# Side-chain requirements of a nanobody against a BadM/Rrf2 family regulator

The starting design was a nanobody (VHH) modelled against helices and adjoining loops of a BadM/Rrf2 family transcriptional regulator from Burkholderiales. All structures and binding changes described here were computed predictions, not experimental observations.

Target sequence: MSTSSRFAVAVHILTLLAQAEGPVPSSMIAGSVGTNPALIRRMIGALTEAGFVTTTMGSTGGAMLTRPASQITLLEVFQATETTALITLHQSAPNPACLVGREITGTLQVVADRAQAAMDATLAEITIASMLGEVEHAARRRKR

Starting nanobody: EVQLVESGGGLVQAGGSLRLSCVASGITISNRAMAWYRQPPGNERDWVATIFRNVITYADSVKGRFTVSRDNAKNTLYLQMNSLEPEDTATYYCWDAKRDIWGQGTLVTVSS

Here is the predicted structure of the unmutated complex.
């Protein structure tokens, strides 16, 4: 799985678990996501490590949420699945003898912080429960 | 072996404050997903807050009143509880997500 799809797969898994009325086997999760089971097991491991998911063993076992879907925001899922800032600044200092070179990193950091805050605010408003509601609403529209 | 030990519970008047501690042994708590849960008398265990790396999230019922922090040097997770209400009465548990290990719990009683 490319790093760009980790967040999407995580949200898909958590939404599926929110819909379920009990533990969901990893094979069912893999079928829903449409990807190989090894990838799903790695993602379940990451979500378990982040405290979103727990697993149980046996014929009725599988993955389940550790807390209500209404109390899991997309922001915290994003922060658990992404390791880099939205906007990455210069890796080395620009030329301080140049006005732009001297001032650009600090000036651009303000812009980057504002962009990050806007994205964070948007993701903080959306829960796994609201994602499930939107999925179910979309499904009803397609039946029209 | 891995052990989590909570302390700091007790009886407090509504509006008061308490700080709970969870001392870990057998693991290093930095960057791990750890959480506080609570079990009110006769009820199921409720999620209170989680810390993972630098991200802390709270249940809606405690936002603005409770604060989680950790002291890596003391290998201790804290729960600062302010503006306590009678409905905060519960046994509070510390949890480590990776090992799925719970402490023994510490009782908090908030009287009106």
């Amino acid at each position: 799985m490319s790093t760009s799809s980790r967040f999407a797969v995580a949200v898909h898994i958590l939404t599926l678990l929110a819909q379920a009325e009990g533990p969901v086997p990893s094979s069912m999760i893999a079928g829903s996501v449409g990807t190989n089971p090894a990838l799903i097991r790695r993602m379940i491991g990451a979500l378990t490590e982040a405290g979103f998911v727990t697993t149980t063993m046996g014929s009725t076992g599988g993955a389940m949420l550790t807390r209500p879907a209404s109390q899991i925001t997309l922001l915290e899922v994003f922060q658990a699945t992404e390791t880099t800032a939205l906007i990455t600044l210069h890796q080395s200092a620009p030329n301080p003898a140049c006005l732009v070179g001297r001032e650009i990193t600090g000036t651009l950091q303000v812009v980057a912080d504002r962009a990050q805050a806007a994205m964070d605010a948007t993701l903080a408003e959306i829960t796994i429960a609201s994602m499930l509601g939107e999925v179910e609403h979309a499904a009803r529209r397609r039946k029209r | 072996e891995v052990q989590l030990v909570e302390s700091g519970g007790g009886l407090v008047q509504a509006g008061g404050s308490l700080r709970l501690s969870c001392v870990a042994s057998g693991i290093t708590i930095s960057n791990r997903a750890m959480a506080w849960y609570r079990q009110p008398p006769g009820n199921e265990r409720d999620w209170v807050a989680t810390i993972f790396r630098n991200v802390i999230t709270y249940a809606d019922s405690v936002k603005g009143r409770f604060t989680v922090s950790r002291d890596n040097a003391k290998n201790t997770l804290y729960l600062q509880m302010n503006s306590l209400e009678p409905e905060d009465t519960a046994t509070y548990y510390c949890w480590d997500a990776k090992r799925d290990i719970w402490g023994q719990g510490t009782l908090v009683t908030v009287s009106s």

Residues were numbered sequentially along each chain, not by an antibody convention. From the binder's CDR1, A33 rested against target A50. In CDR2, F52 lay against target A50 and A80, V55 met target Q79, and T57 packed and hydrogen-bonded with target E76. W95 in CDR3 covered target G51 and T66. The framework also took part, with Y37 hydrogen-bonding to the backbone of target T66 and W47 leaning on target R67 and Q71.

Each variant was made from, and compared with, the best design at that point, termed the parent sequence.

## 1. F52R

The F52R mutation weakened the modelled interaction. The binder's phenyl ring had rested on two helical alanines, target A50 and A80, whereas the arginine variant could not be placed with confidence. Their methyl groups offer nothing to compensate a charge, which probably made arginine a poor match.

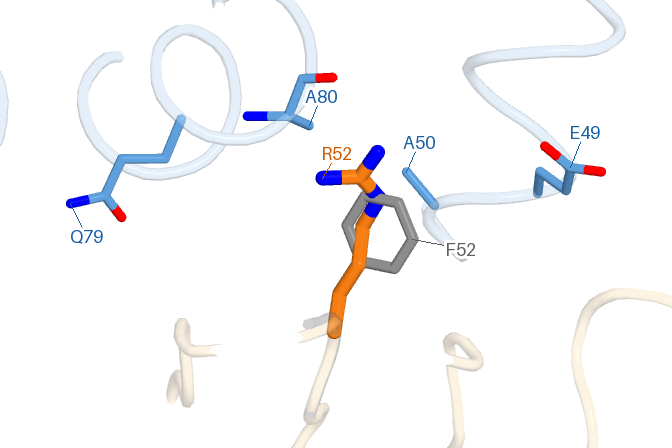
F52R laid onto the parent's pose near target E49, A50, Q79 and A80, with the old side chain gray, the new one orange and target residues blue. Here and below, any dashes link polar atoms that lie close in one sampled model; the description keeps to bonds found in a majority of the models.

## 2. F52L

With F52L, the modelled interaction was also weaker. No reliable pose emerged to replace the packing on target A50 and A80. Because leucine is nonpolar, hydrophobicity alone appeared insufficient, and the ring's size or flatness may have mattered.

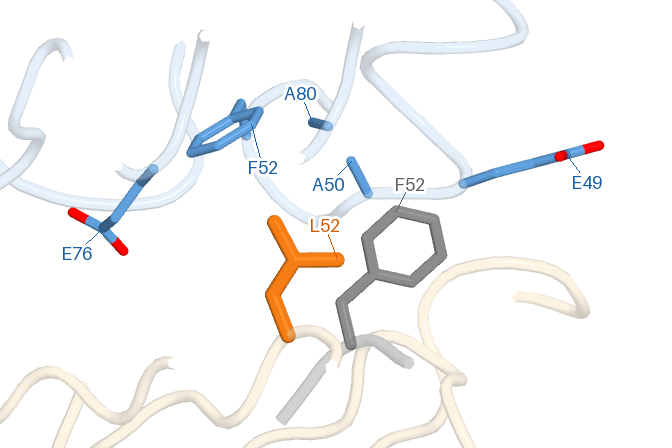
F52L in the binder, beside target E49, A50, F52, E76 and A80.

## 3. F52M and R53A

Combining F52M with R53A gave a weaker modelled interaction. A flexible chain replaced the ring, and the neighbouring arginine, which had grazed target Q79, A80 and T83, was cut back to alanine. The variant's placement was uncertain, and the two effects could not be separated.

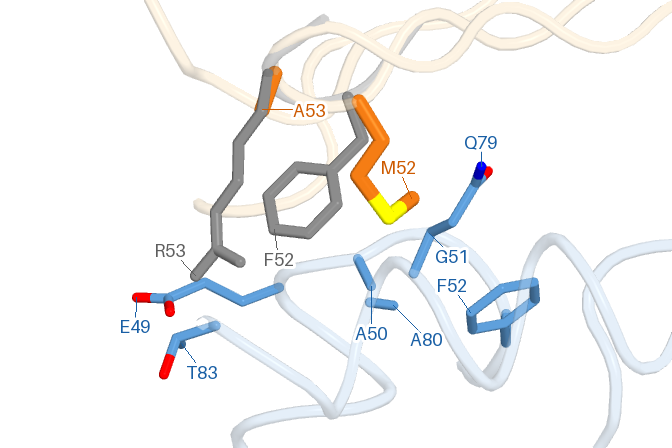
F52M and R53A overlaid on the parent's pose, near target A50, Q79, A80 and T83.

## 4. D100N

D100N made the modelled interaction far stronger and entered the parent sequence. This CDR3 residue only brushed the target's strand residue T54 both before and after, so its contacts did not explain the gain. Asparagine keeps roughly the shape of aspartate without its negative charge, suggesting that the charge had been unfavourable.

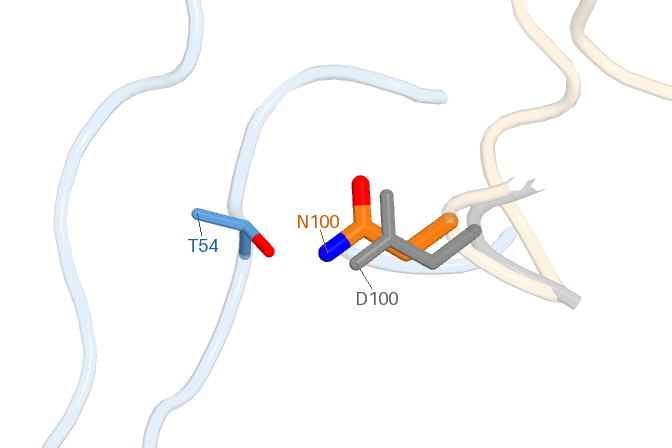
D100N beside target T54.

## 5. F52H

The modelled interaction became much weaker with F52H. The packing against target A50 and A80 gave way to an unresolved binding position. Histidine is aromatic but smaller and more polar than phenylalanine, and presumably covered these alanines less well.

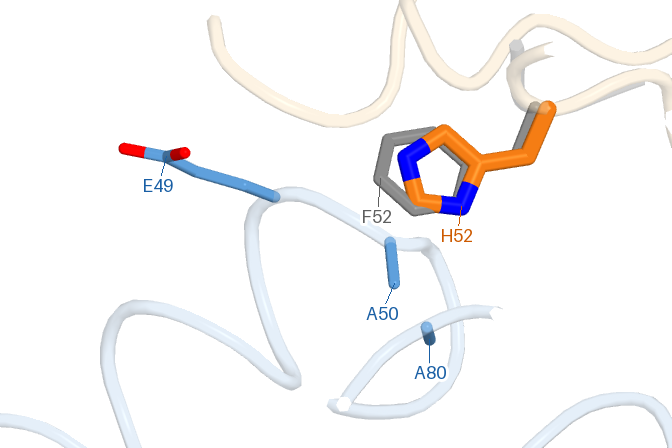
F52H with target E49, A50 and A80.

## 6. F52L and A97M

Together, F52L and A97M greatly weakened the modelled interaction. The parent's ring had covered target A50 and A80, while A97 in CDR3 had lightly touched target T48, E49 and G51; the variant had no dependable pose. Methionine may have crowded that site, but leucine had already been unfavourable in an earlier parent, leaving methionine's share unclear.

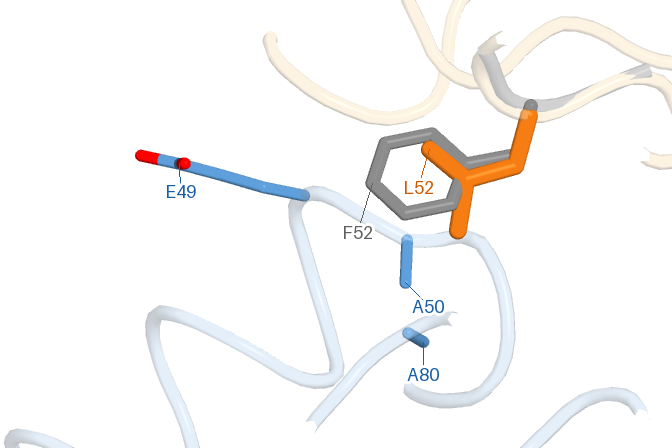
F52L superimposed on the parent's pose, with target E49, A50 and A80.

## 7. A33P and A97L

A far weaker modelled interaction followed A33P and A97L. Both binder alanines had sat near the target stretch from T48 to G51, with A33 directly against A50, and the new contacts could not be established. Proline might have distorted CDR1, or leucine might have been too bulky, but neither was tested alone.

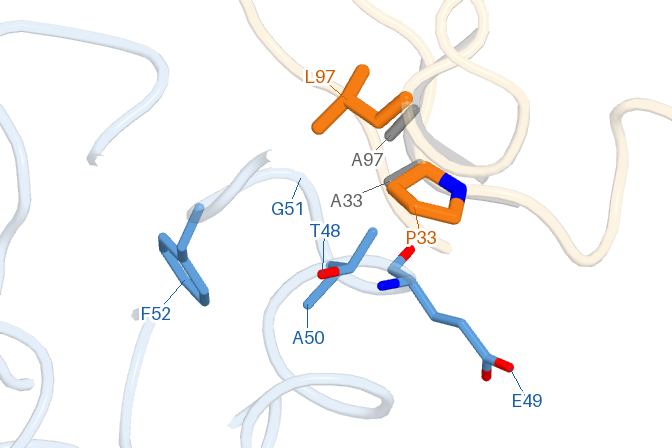
A33P and A97L laid onto the parent's pose, beside target T48, E49, A50 and G51.

## 8. N31G and V55T

N31G with V55T strengthened the modelled interaction, and both mutations were carried forward. Binder position 31 in CDR1 made no lasting target contact in either form. At position 55, valine's packing against target Q79 became a hydrogen bond from threonine. A similarly shaped side chain bearing a hydroxyl plausibly suited the glutamine amide, although glycine could also have contributed through loop conformation.

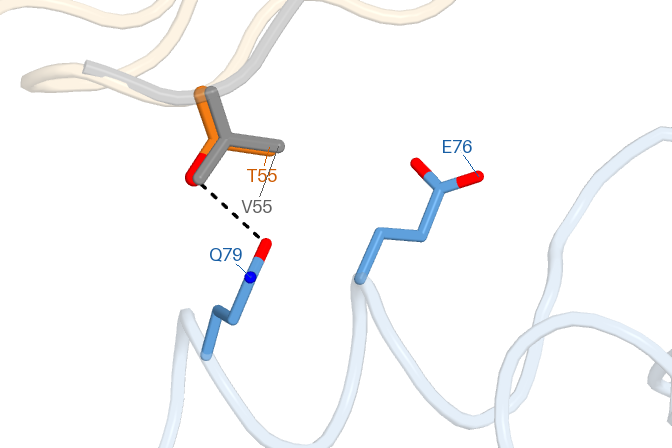
V55T near target E76 and Q79.

## 9. T28D and T57S

The variant carrying T28D and T57S had a stronger modelled interaction and became the parent sequence. Binder position 28 in CDR1 had no stable target contact before or after. In the preceding parent, T57 had hydrogen-bonded to target R67 and E76 and packed against E76, whereas serine kept only the bond to E76. This reduced contact did not account for the gain, which could not be assigned to either mutation.

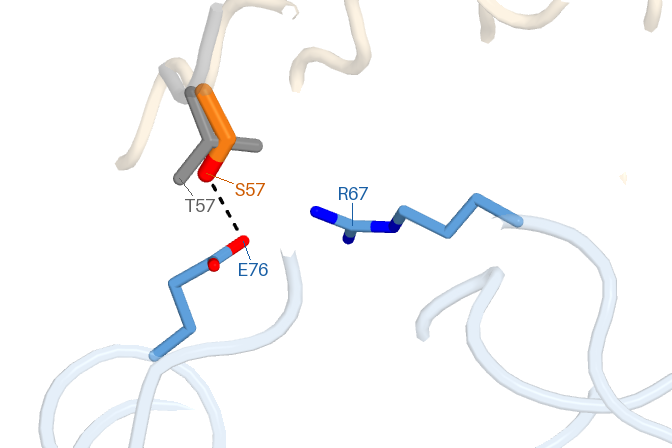
T57S with target R67 and E76.

## 10. M34L and N54S

M34L and N54S left the modelled interaction essentially unchanged and were not retained. Neither binder position, in CDR1 and CDR2 respectively, engaged the target steadily before or after mutation, consistent with the neutral result.

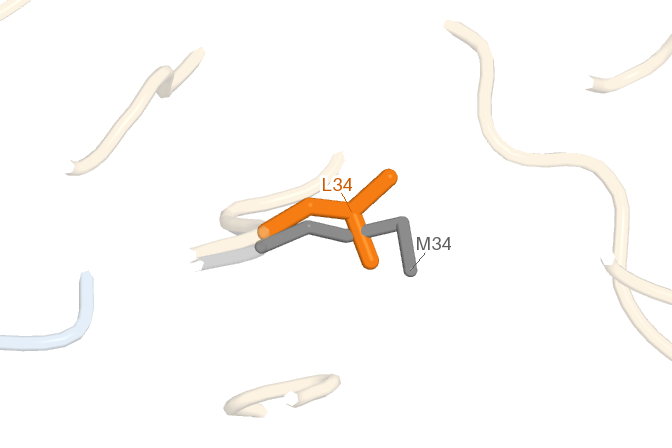
M34L, with no target residue close enough to be drawn.

## 11. N100D

The reversion N100D made the modelled interaction much weaker. Asparagine had only skimmed target T54, yet with aspartate restored the binder could no longer be positioned reliably. This mirrored variant 4 and supported the inference that a negative charge was costly here, perhaps through longer-range repulsion or an effect on CDR3 conformation.

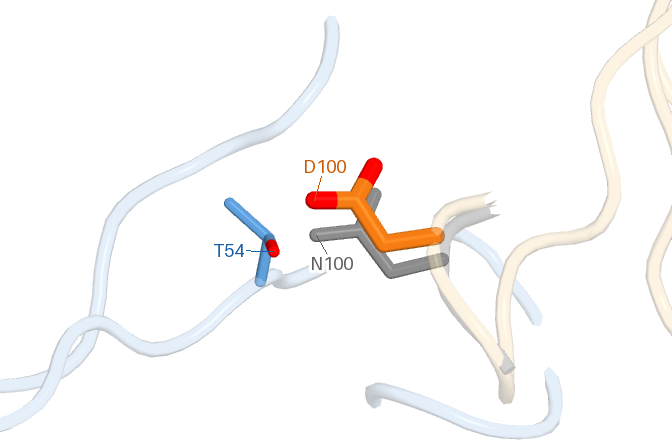
N100D beside target T54.

## 12. F52Q

F52Q sharply weakened the modelled interaction. The ring on target A50 and A80 was lost, and no trustworthy arrangement took its place. Glutamine's flexible, polar side chain was probably a poor substitute for a broad nonpolar face.

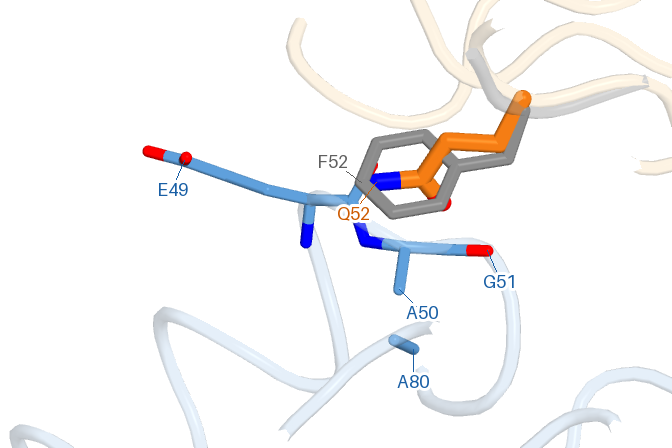
F52Q overlaid on the parent's pose, near target E49, A50, G51 and A80.

## 13. F52E and A97R

When F52E was paired with A97R, the modelled interaction was far weaker. Glutamate brought a charge to the position facing target A50 and A80, and arginine added bulk where alanine had just reached target T48, E49 and G51. Although arginine could in principle pair with target E49, no convincing pose supported this, and either mutation could have caused the loss.

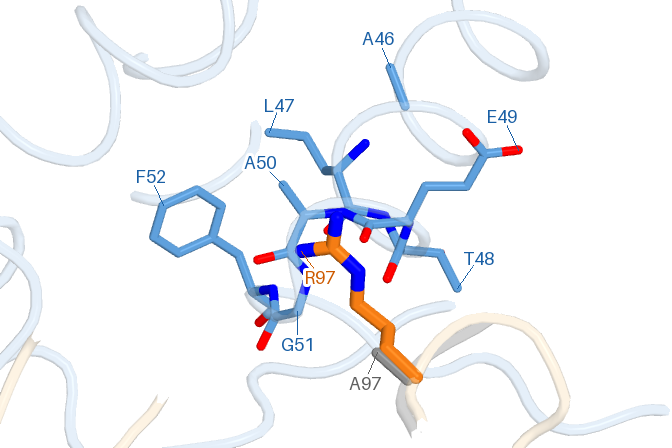
A97R superimposed on the parent's pose, beside target residues A46 to F52.

## 14. F52R and R53Y

The modelled interaction weakened greatly with F52R and R53Y. The parent's F52 had packed on target A50 and A80, and its R53 had made glancing contact with target Q79 and A80; the variant's contacts remained uncertain. An aromatic ring one position along apparently could not replace the one removed.

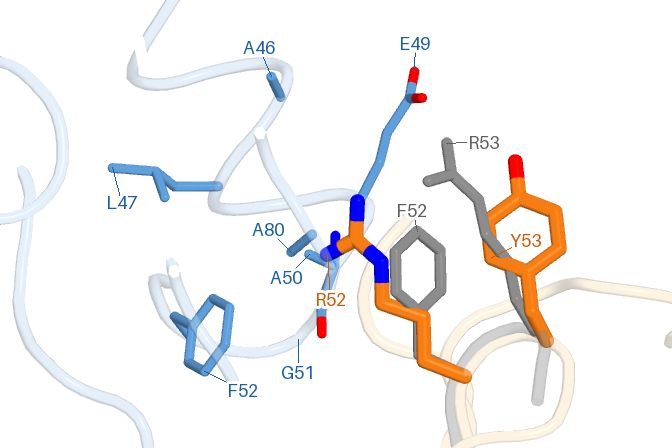
F52R and R53Y laid onto the parent's pose, near target E49, A50, G51 and A80.

## 15. N54S

On its own, N54S made no appreciable difference to the modelled interaction, and the parent sequence was kept. Neither asparagine nor serine held a steady target contact at this CDR2 position, in agreement with variant 10.

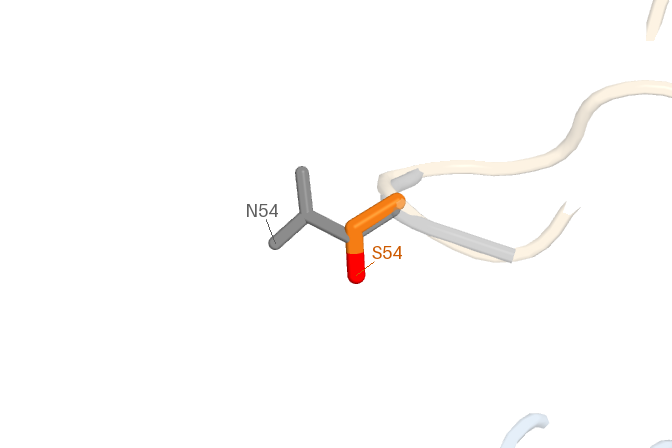
N54S, with no target residue near enough to be shown.

## The resulting design and the target's preferences

The best design was variant 9, which carried T28D, N31G, V55T, T57S and D100N.

Final nanobody: EVQLVESGGGLVQAGGSLRLSCVASGIDISGRAMAWYRQPPGNERDWVATIFRNTISYADSVKGRFTVSRDNAKNTLYLQMNSLEPEDTATYYCWDAKRNIWGQGTLVTVSS

Its modelled interaction was far stronger than that of the starting design, and its interface was predicted with moderate confidence. Two unmutated binder residues also showed new contacts: the backbone of D60 hydrogen-bonded to target Q71, and K98 packed against target E49 and formed a salt bridge with it.

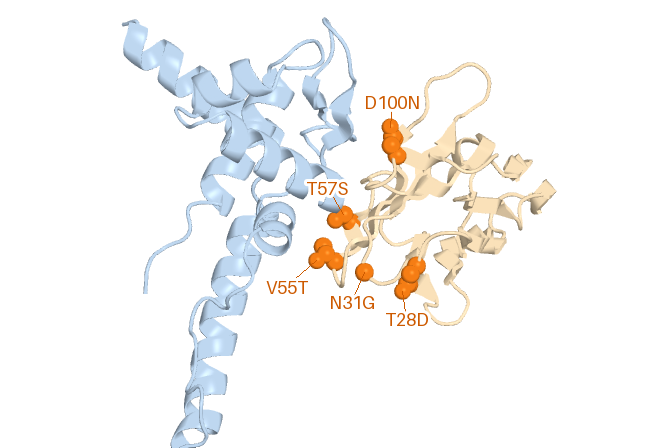
The whole final complex, with the target pale blue, the binder pale orange and side chains that differ from the start as orange spheres.

The predictions most consistently favoured phenylalanine at binder position 52, against target A50 and A80, and neutral asparagine over aspartate at position 100. They also favoured small hydroxyl-bearing residues at positions 55 and 57, hydrogen-bonded to target Q79 and E76, although each mutation there arrived with a CDR1 change. Binder Y37, W47 and W95 supplied aromatic side chains against the target's loops and K98 a positive charge opposite target E49, but none was varied. The changes to avoid, on these predictions, were charged, polar or aliphatic replacements for binder F52 and a return to aspartate at position 100. More tentatively, since they were changed only in double mutants, binder positions 33 and 97 were best left as alanine.